# Shaping a minibinder against threonylcarbamoyl-AMP synthase

A protein surface that mixes oily side chains with charged ones poses a chemical problem: a binder must shield the first from water while leaving the second either solvated or paired. This site on threonylcarbamoyl-AMP synthase from Mannheimia succiniciproducens is such a surface, spread over helices and loops, and its partner here is a helical minibinder of 90 residues. All structures and binding effects are model predictions, so experiments might show something different.

Target sequence: MELAQIVERLKKNEVVAYPTEAVFGLGCNPNSKSAVEKLLILKQRPVEKGLILVAHKLDLLLPFIDESRLKQSHWQLLTQQYDCPTTWVVPAKLSVPKFITGQFDSVAVRLCTHPAVAQLCEQTGFALTSTSANLSGLPPCKTAQQVRSQFGEFFPVLDMAVGNAVNPSEIRDIFSRQIFRRG

Starting binder sequence: SPPRTREERIEDMLRKIRRQFALLRELEERLGGEPEEVLRIIEERERDVEEMKRDVAENQSPEYAEVFNEILNFMANFLESYRRQVRRRM

In silico complex, binder last:
């Protein structure tokens, strides 16, 4: 599908596939409970595990972040460019619903400069949920054709290539720097 | 037996959905098998999805019917794609 069609699907609270740094992601409007529930059911993902949010600019992630608990050094980590994609676990605002945070008081966020993420976020005006584009037990999709093979030829997928990263993002705690998942 | 609660109806449908995903995965692994047998399995899964759609219409609130019907429509599209793949090699 073309960019405008995927933007329209996202605004209608549908789940879509889009390319990221290493693999295709599944995403939806994080502000829509019904969209997130569809995503969790498709992935067979327990709500308790929480979700990653991606955006091309910090402003779109700020509604989810408890800024009062972050210092200048933390903002530098969040906004720094990394050779390997890096996701940071940060304090969540109390208003962020549990279908985003899961069982945690935190949220996982990543600034992602891939053109697909930038264009989708710019045109929708919201951050995207991000999980690998695969059905349970299958490998993550790296091409739009693989998404159509795995999810069906009618599944909404943005026809763009993934970036140059080898692995999905590393996940780290913003305060302790503990690595929850290696890149 | 007593009528199911709203929560029980939701959980029952979620179990059916998980079961259907497992059956679709098994079917995908067998798409290269005998075409008429694979088509029969596809038809059985299509009937399962239609029965689940009726169950949703009868037993779920409009909010959850929207969620479940989109998942069931995804499954129906999956089965149509499998049918086309099998027919191409007949």
């Amino acid at each position: 599908m073309e960019l405008a069609q995927i933007v329209e699907r996202l605004k209608k609270n549908e789940v879509v596939a889009y390319p990221t740094e290493a693999v295709f992601g599944l995403g939806c409007n994080p502000n829509s409970k019904s969209a997130v529930e569809k995503l969790l059911i498709l992935k067979q993902r327990p709500v308790e595990k929480g979700l990653i949010l991606v955006a091309h600019k910090l402003d779109l992630l700020l509604p989810f972040i408890d800024e009062s608990r972050l210092k200048q050094s933390h903002w530098q980590l969040l906004t720094q460019q990394y050779d390997c994609p890096t996701t940071w676990v940060v304090p969540a605002k109390l208003s962020v619903p549990k279908f985003i945070t899961g069982q945690f008081d935190s949220v996982a966020v990543r600034l992602c400069t891939h053109p697909a993420v930038a264009q989708l976020c710019e045109q929708t005006g919201f951050a995207l949920t991000s999980t690998s584009a695969n059905l349970s037990g299958l490998p993550p999709c790296k091409t739009a054709q693989q998404v159509r093979s795995q999810f069906g030829e009618f599944f909404p997928v943005l026809d763009m290539a993934v970036g140059n990263a080898v692995n999905p993002s590393e996940i780290r705690d913003i305060f302790s720097r503990q690595i929850f998942r290696r890149g | 037996s007593p009528p199911r609660t709203r929560e029980e109806r939701i959980e029952d449908m979620l179990r059916k959905i998980r079961r259907q995903f497992a059956l679709l995965r098994e079917l995908e692994e067998r798409l290269g098998g005998e075409p008429e047998e694979v088509l029969r399995i596809i038809e059985e899964r299509e009937r399962d999805v239609e029965e689940m759609k009726r169950d949703v219409a009868e037993n779920q609130s409009p909010e959850y019917a929207e969620v479940f019907n989109e998942i069931l429509n995804f499954m129906a599209n999956f089965l149509e794609s499998y049918r086309r793949q099998v027919r191409r090699r007949m």

The binder meets the target with helices 1 and 3. Each candidate makes one mutation in the working design, the best sequence so far, and is compared with it.

## Candidate 1: E34D

Binder E34 lies in a loop and has no stable contact with the target. Shortening it to aspartate is predicted to be tolerated, and the working design stays unchanged. D34 also finds no partner, so keeping the same charge away from the interface probably matters little.

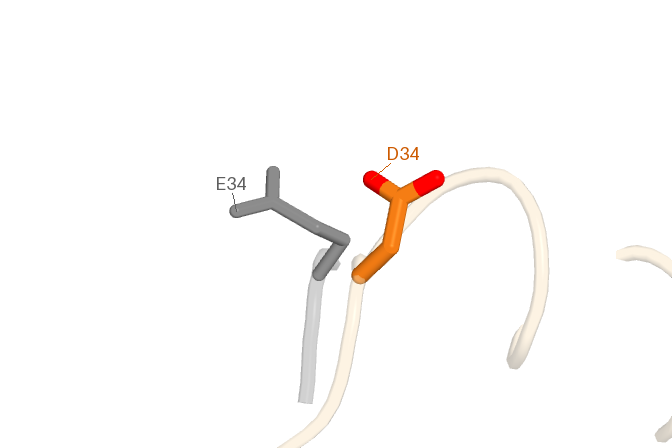
E34D, with the old side chain gray and the new one orange; target residues, blue in close-ups, are too distant to appear. Only one of the repeated predictions is pictured each time, with dashes for its possible hydrogen bonds; only those that persist from model to model count as bonds in the text.

## Candidate 2: F74L

On binder helix 3, F74 rests against target L42, L135, F151 and F155. The leucine variant ranks about level and is not kept. L74 retains only F155, suggesting that the phenyl ring's broader reach is dispensable or offset by new contacts elsewhere.

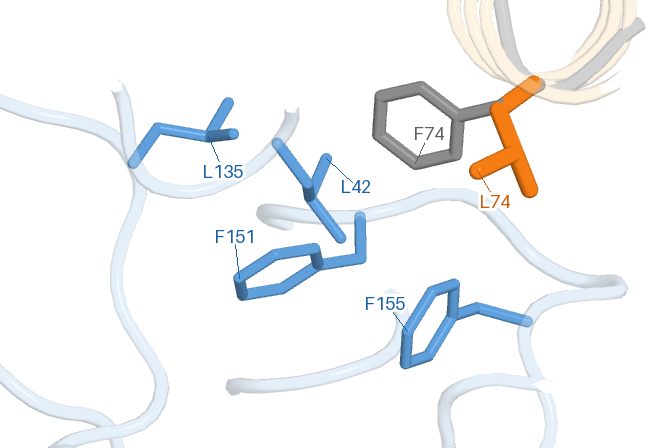
F74L beside target L42, L135, F151 and F155.

## Candidate 3: F21I

F21, on binder helix 1, nestles against target I41, L42 and Q44. Isoleucine is predicted to diminish binding sharply. The binder can no longer be placed reliably. Isoleucine is hydrophobic too, but its short, branched shape probably cannot cover the same surface as a flat ring.

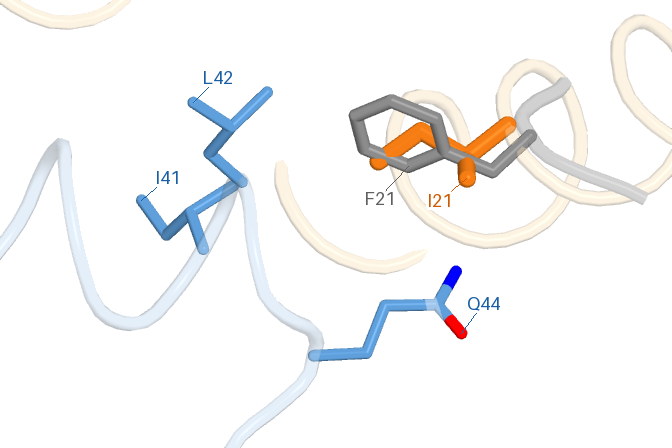
F21I with target I41, L42 and Q44.

## Candidate 4: E28R

Farther along helix 1, binder E28 only grazes target L138. With arginine, the candidate ranks far higher and becomes the working design. R28 lies against L138. Its longer chain likely reaches this loop more easily, and the charge reversal may help, though one added contact does not fully explain so large a gain.

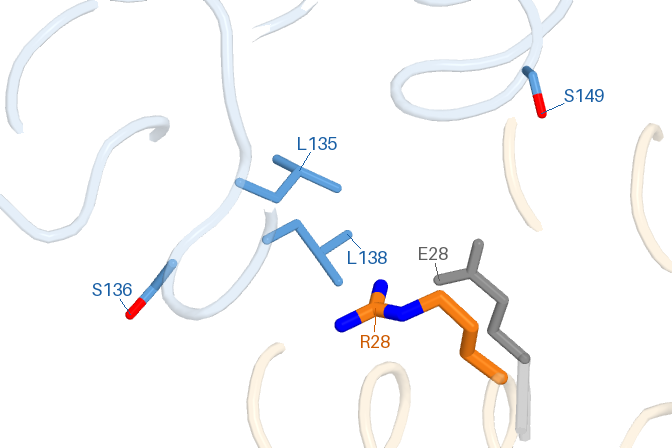
E28R near target L135, S136, L138 and S149.

## Candidate 5: Y64E

Binder Y64, on helix 3, leans on target E37 and hydrogen-bonds to it. Glutamate leaves the ranking essentially unchanged, so tyrosine stays. E64 makes no lasting target contact, which suggests that the hydrogen bond adds little, as is common where water can substitute.

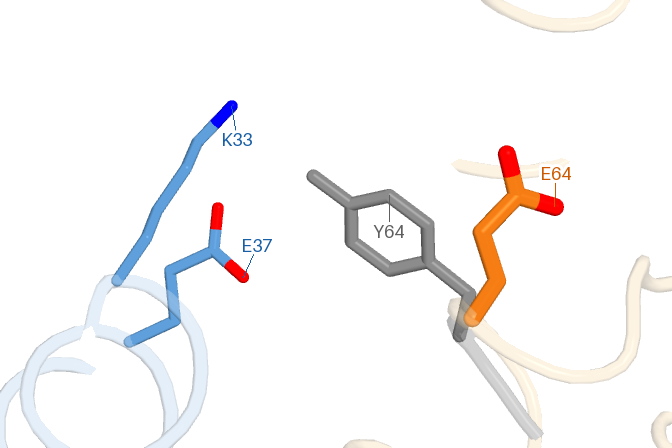
Y64E alongside target K33 and E37.

## Candidate 6: F74Y

Binder F74 now touches target L42, F151 and F155. Adding a hydroxyl to make tyrosine is predicted to boost binding, and the mutation is carried forward. Y74 contacts L42 and F155 without a new hydrogen bond to the target. Two close pairings of acidic residues disappear elsewhere in the interface, but the cause of the gain is unclear.

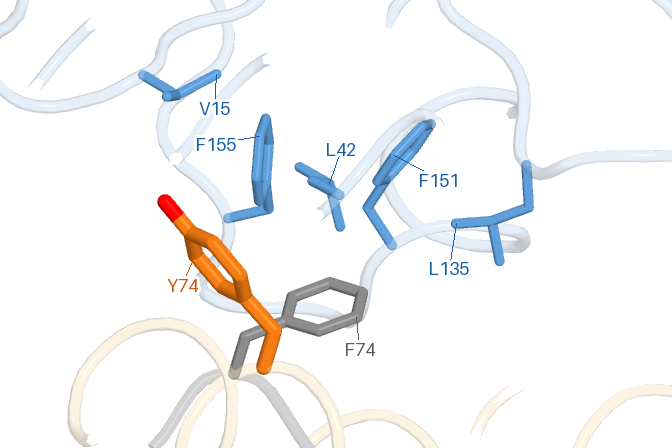
F74Y among target V15, L42, L135, F151 and F155.

## Candidate 7: I71T

I71, on binder helix 3, fits against target K38, I41 and L42. The threonine variant scores far below the working design. T71 reaches only I41. Threonine keeps the branching but is smaller and more polar, so it probably leaves this nonpolar patch poorly covered.

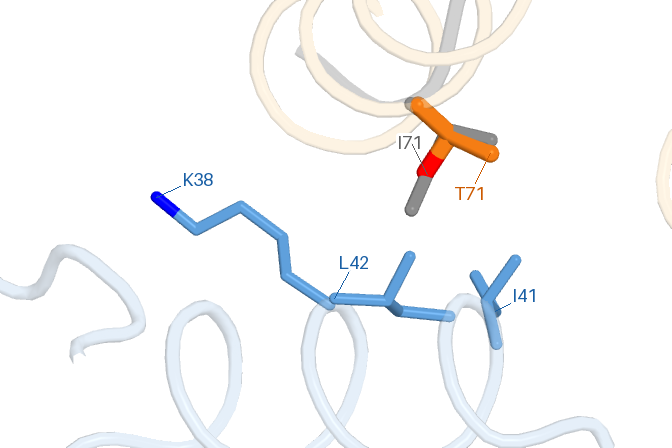
I71T facing target K38, I41 and L42.

## Candidate 8: R25T

Binder R25, on helix 1, just brushes target S136 and G137. Threonine is predicted to be tolerated but is not adopted. T25 has no persistent partner on the target, and such faint contacts appear cheap to lose.

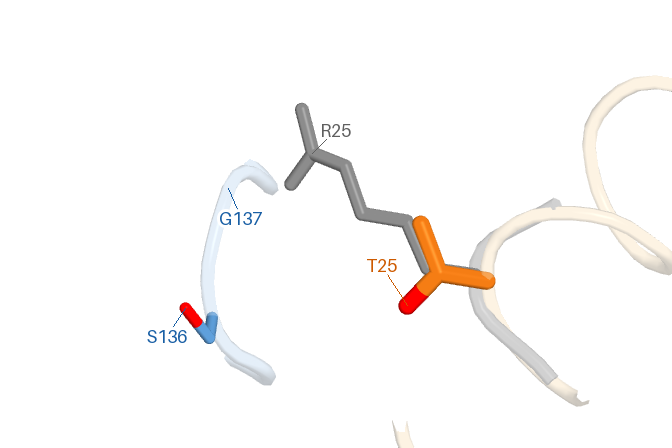
R25T near target S136 and G137.

## Candidate 9: R28L

In the working design, binder R28 lies against target L135 and L138. Leucine is predicted to be highly damaging. L28 merely skims those two residues and target S149 and Q150, while binder F21, Y74 and F78 each lose a contact. Since glutamate also fares poorly, this position seems to need arginine's reach, its positive tip, or both.

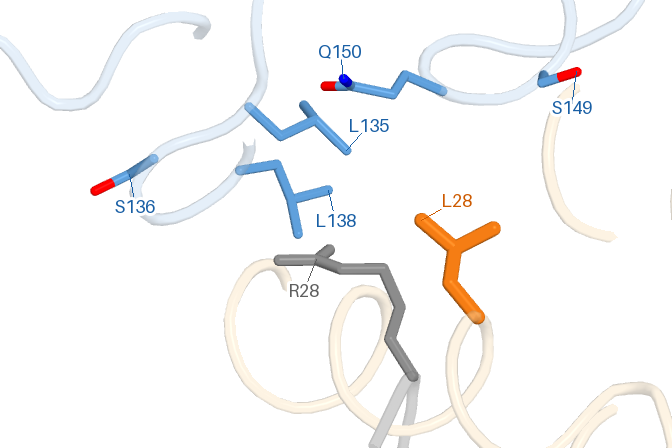
R28L with target L135, S136, L138, S149 and Q150.

## Candidate 10: Y64K

Lysine replaces binder Y64, which touches and hydrogen-bonds to target E37. The candidate scores on a par with the working design and is set aside. K64 forms a salt bridge with E37, but the attraction may only repay the cost of taking water from both charges.

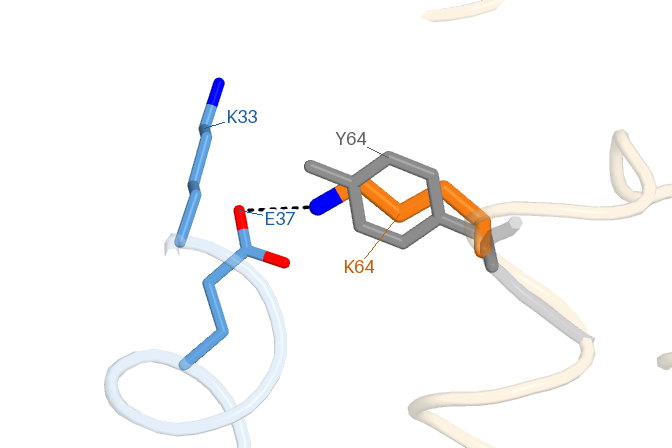
Y64K beside target K33 and E37.

## Candidate 11: F21E

Binder F21, whose ring covers target I41, L42 and Q44, becomes glutamate. This candidate ranks far lower. No trustworthy bound arrangement emerges. As with isoleucine, losing the ring is the likely cause, here compounded by a charge facing nonpolar side chains.

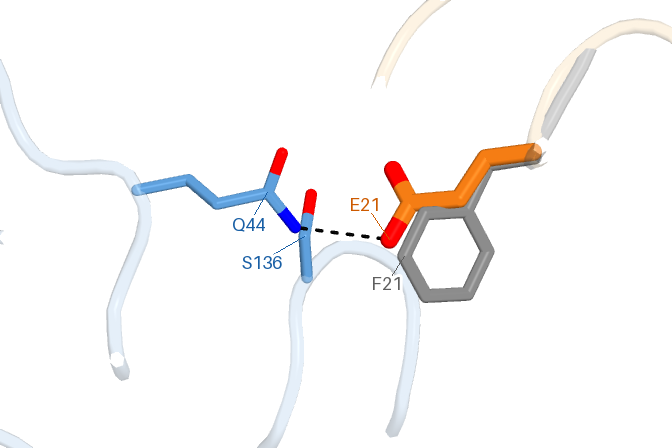
F21E, with the old binder overlaid on the new pose and target Q44 and S136 drawn.

## Candidate 12: I71D

Aspartate takes the place of binder I71 against target K38, I41 and L42. The mutation is predicted to diminish binding greatly. The binder's position becomes uncertain. Although K38 offers an opposite charge, this result and the threonine result both suggest that the position needs nonpolar bulk.

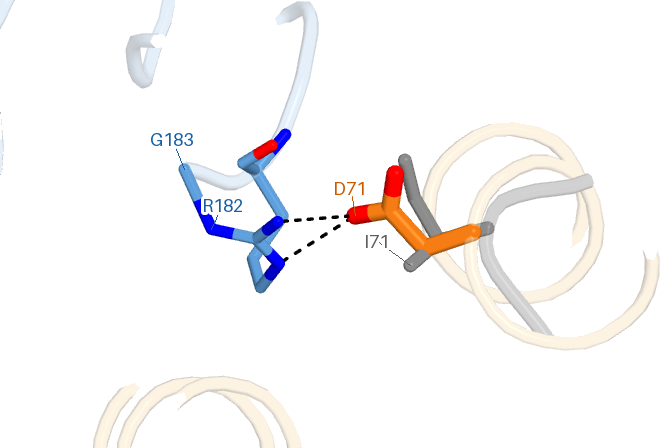
I71D, with the old binder overlaid on the new pose and target R182 and G183 drawn.

## Candidate 13: Y74M

Binder Y74 sits against target L42 and F155. Methionine ranks lower, so tyrosine remains. M74 touches the same two residues, leaving the decline unexplained by its contacts; the cost of ordering a flexible chain is one possibility.

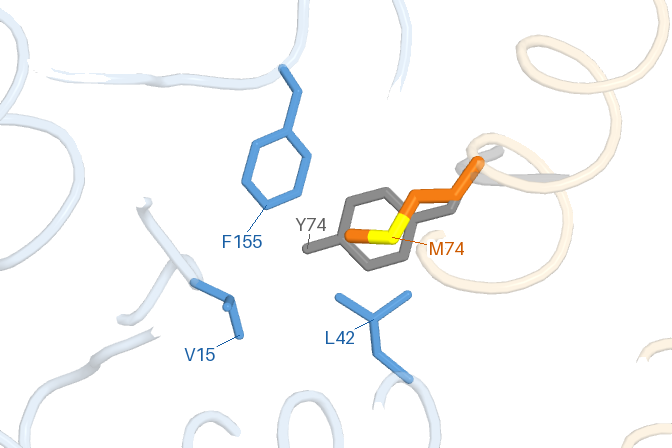
Y74M with target V15, L42 and F155.

## Candidate 14: L14I

L14, on binder helix 1, contacts target I41. Its isomer isoleucine is predicted to be damaging. Binder I14 has no stable hold on the target, probably because branching nearer the backbone draws its bulk away from I41.

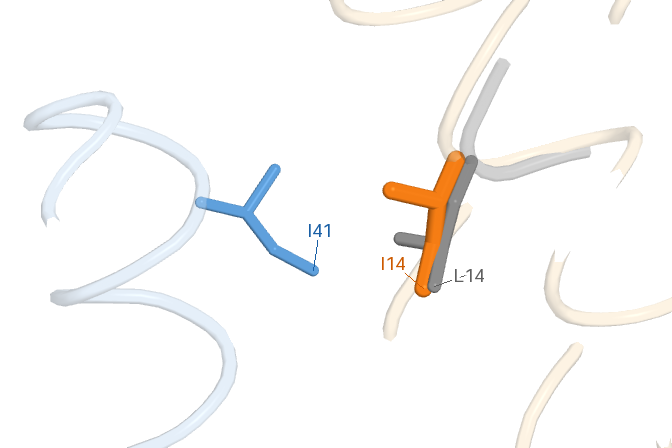
L14I opposite target I41.

## Candidate 15: E70Y

Binder E70, on helix 3, lies along target K38 and forms a salt bridge with it. The tyrosine variant scores above the working design and replaces it. Y70 still touches K38, extends to target E14 and V15, and hydrogen-bonds to the V15 backbone. The wider contact likely outweighs the lost salt bridge, and removing a negative charge near target E14 may also help.

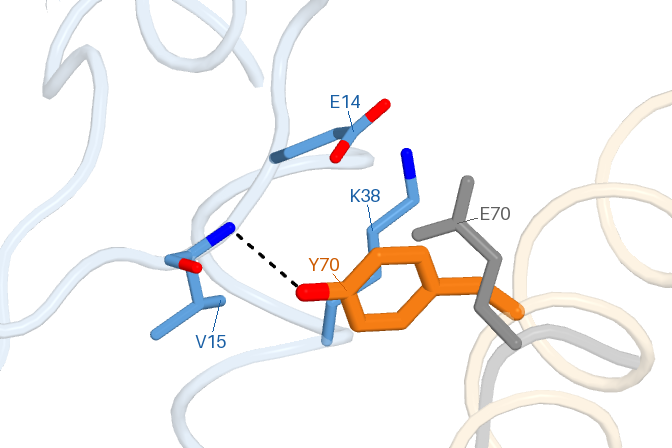
E70Y with target E14, V15 and K38.

## Candidate 16: S81T

S81, on binder helix 3, hydrogen-bonds to the backbone of target E153 and touches target F154. Threonine is predicted to diminish binding. T81 keeps the hydrogen bond but presses on E153 instead of F154, so its extra methyl group may disturb a close fit with this loop.

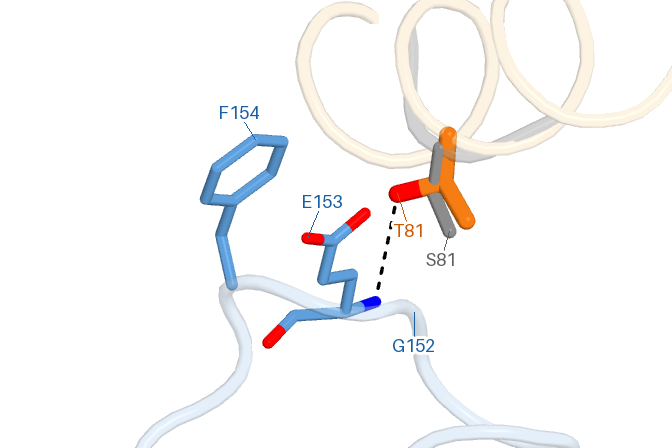
S81T beside target G152, E153 and F154.

## Candidate 17: Y74I

With Y70 in place, binder Y74 meets target L42, F151 and F155. Isoleucine ranks about the same, and the working design keeps tyrosine. I74 holds on to L42 and F155, suggesting that neither the ring nor the hydroxyl is essential in this background.

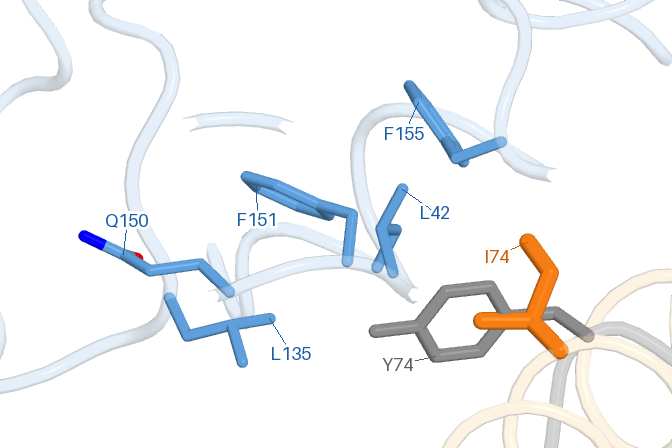
Y74I among target L42, L135, Q150, F151 and F155.

## Candidate 18: Y64M

Binder Y64, still resting on target E37 and hydrogen-bonded to it, becomes methionine. The change is predicted to be neutral and is not kept. M64 scarcely reaches E37. With acidic, basic and nonpolar replacements all ranking alike, this position probably contributes little.

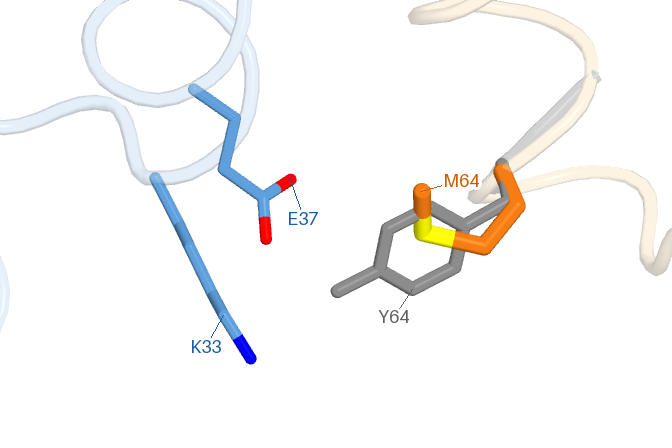
Y64M near target K33 and E37.

## The final design: E28R, E70Y and F74Y

The best design overall is candidate 15: SPPRTREERIEDMLRKIRRQFALLRELRERLGGEPEEVLRIIEERERDVEEMKRDVAENQSPEYAEVFNYILNYMANFLESYRRQVRRRM

It carries E28R, E70Y and F74Y, ranks far higher than the start, and has a confidently predicted interface. In this complex, binder R28 both touches target L138 and hydrogen-bonds to the backbone of target S149, a bond that a leucine side chain cannot make.

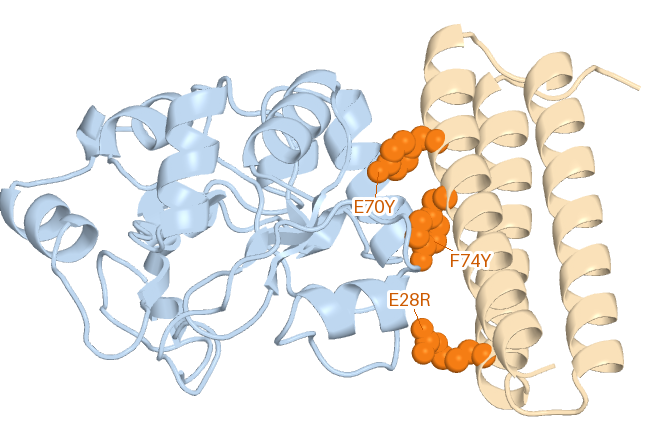
The final complex, with the target pale blue, the binder pale orange and the side chains changed by E28R, E70Y and F74Y as orange spheres.

## What this target wants from a binder

The predictions favor close nonpolar cover over target I41 and L42, supplied by an aromatic ring at binder position 21 and a hydrophobic side chain such as isoleucine at 71, with support from leucine at 14. Shape appears to matter as well as oiliness, since isoleucine ranks lower at 14 and far lower at 21.

Around that core, they favor arginine at binder position 28 to reach target L138 and S149, tyrosine at 70 to span target V15 and K38, and a small serine at 81 beside target E153 and F154. Binder position 74 accepts several largely nonpolar side chains: tyrosine ranks above phenylalanine and methionine, although isoleucine matches it when Y70 is present. Binder positions 25, 34 and 64 tolerate the replacements tried, and a salt bridge to target E37 brings no predicted advantage.

The changes to avoid, with the largest predicted costs to binding, are removing the ring at binder position 21, putting a small polar or acidic residue at 71, and having leucine or glutamate in place of arginine at 28.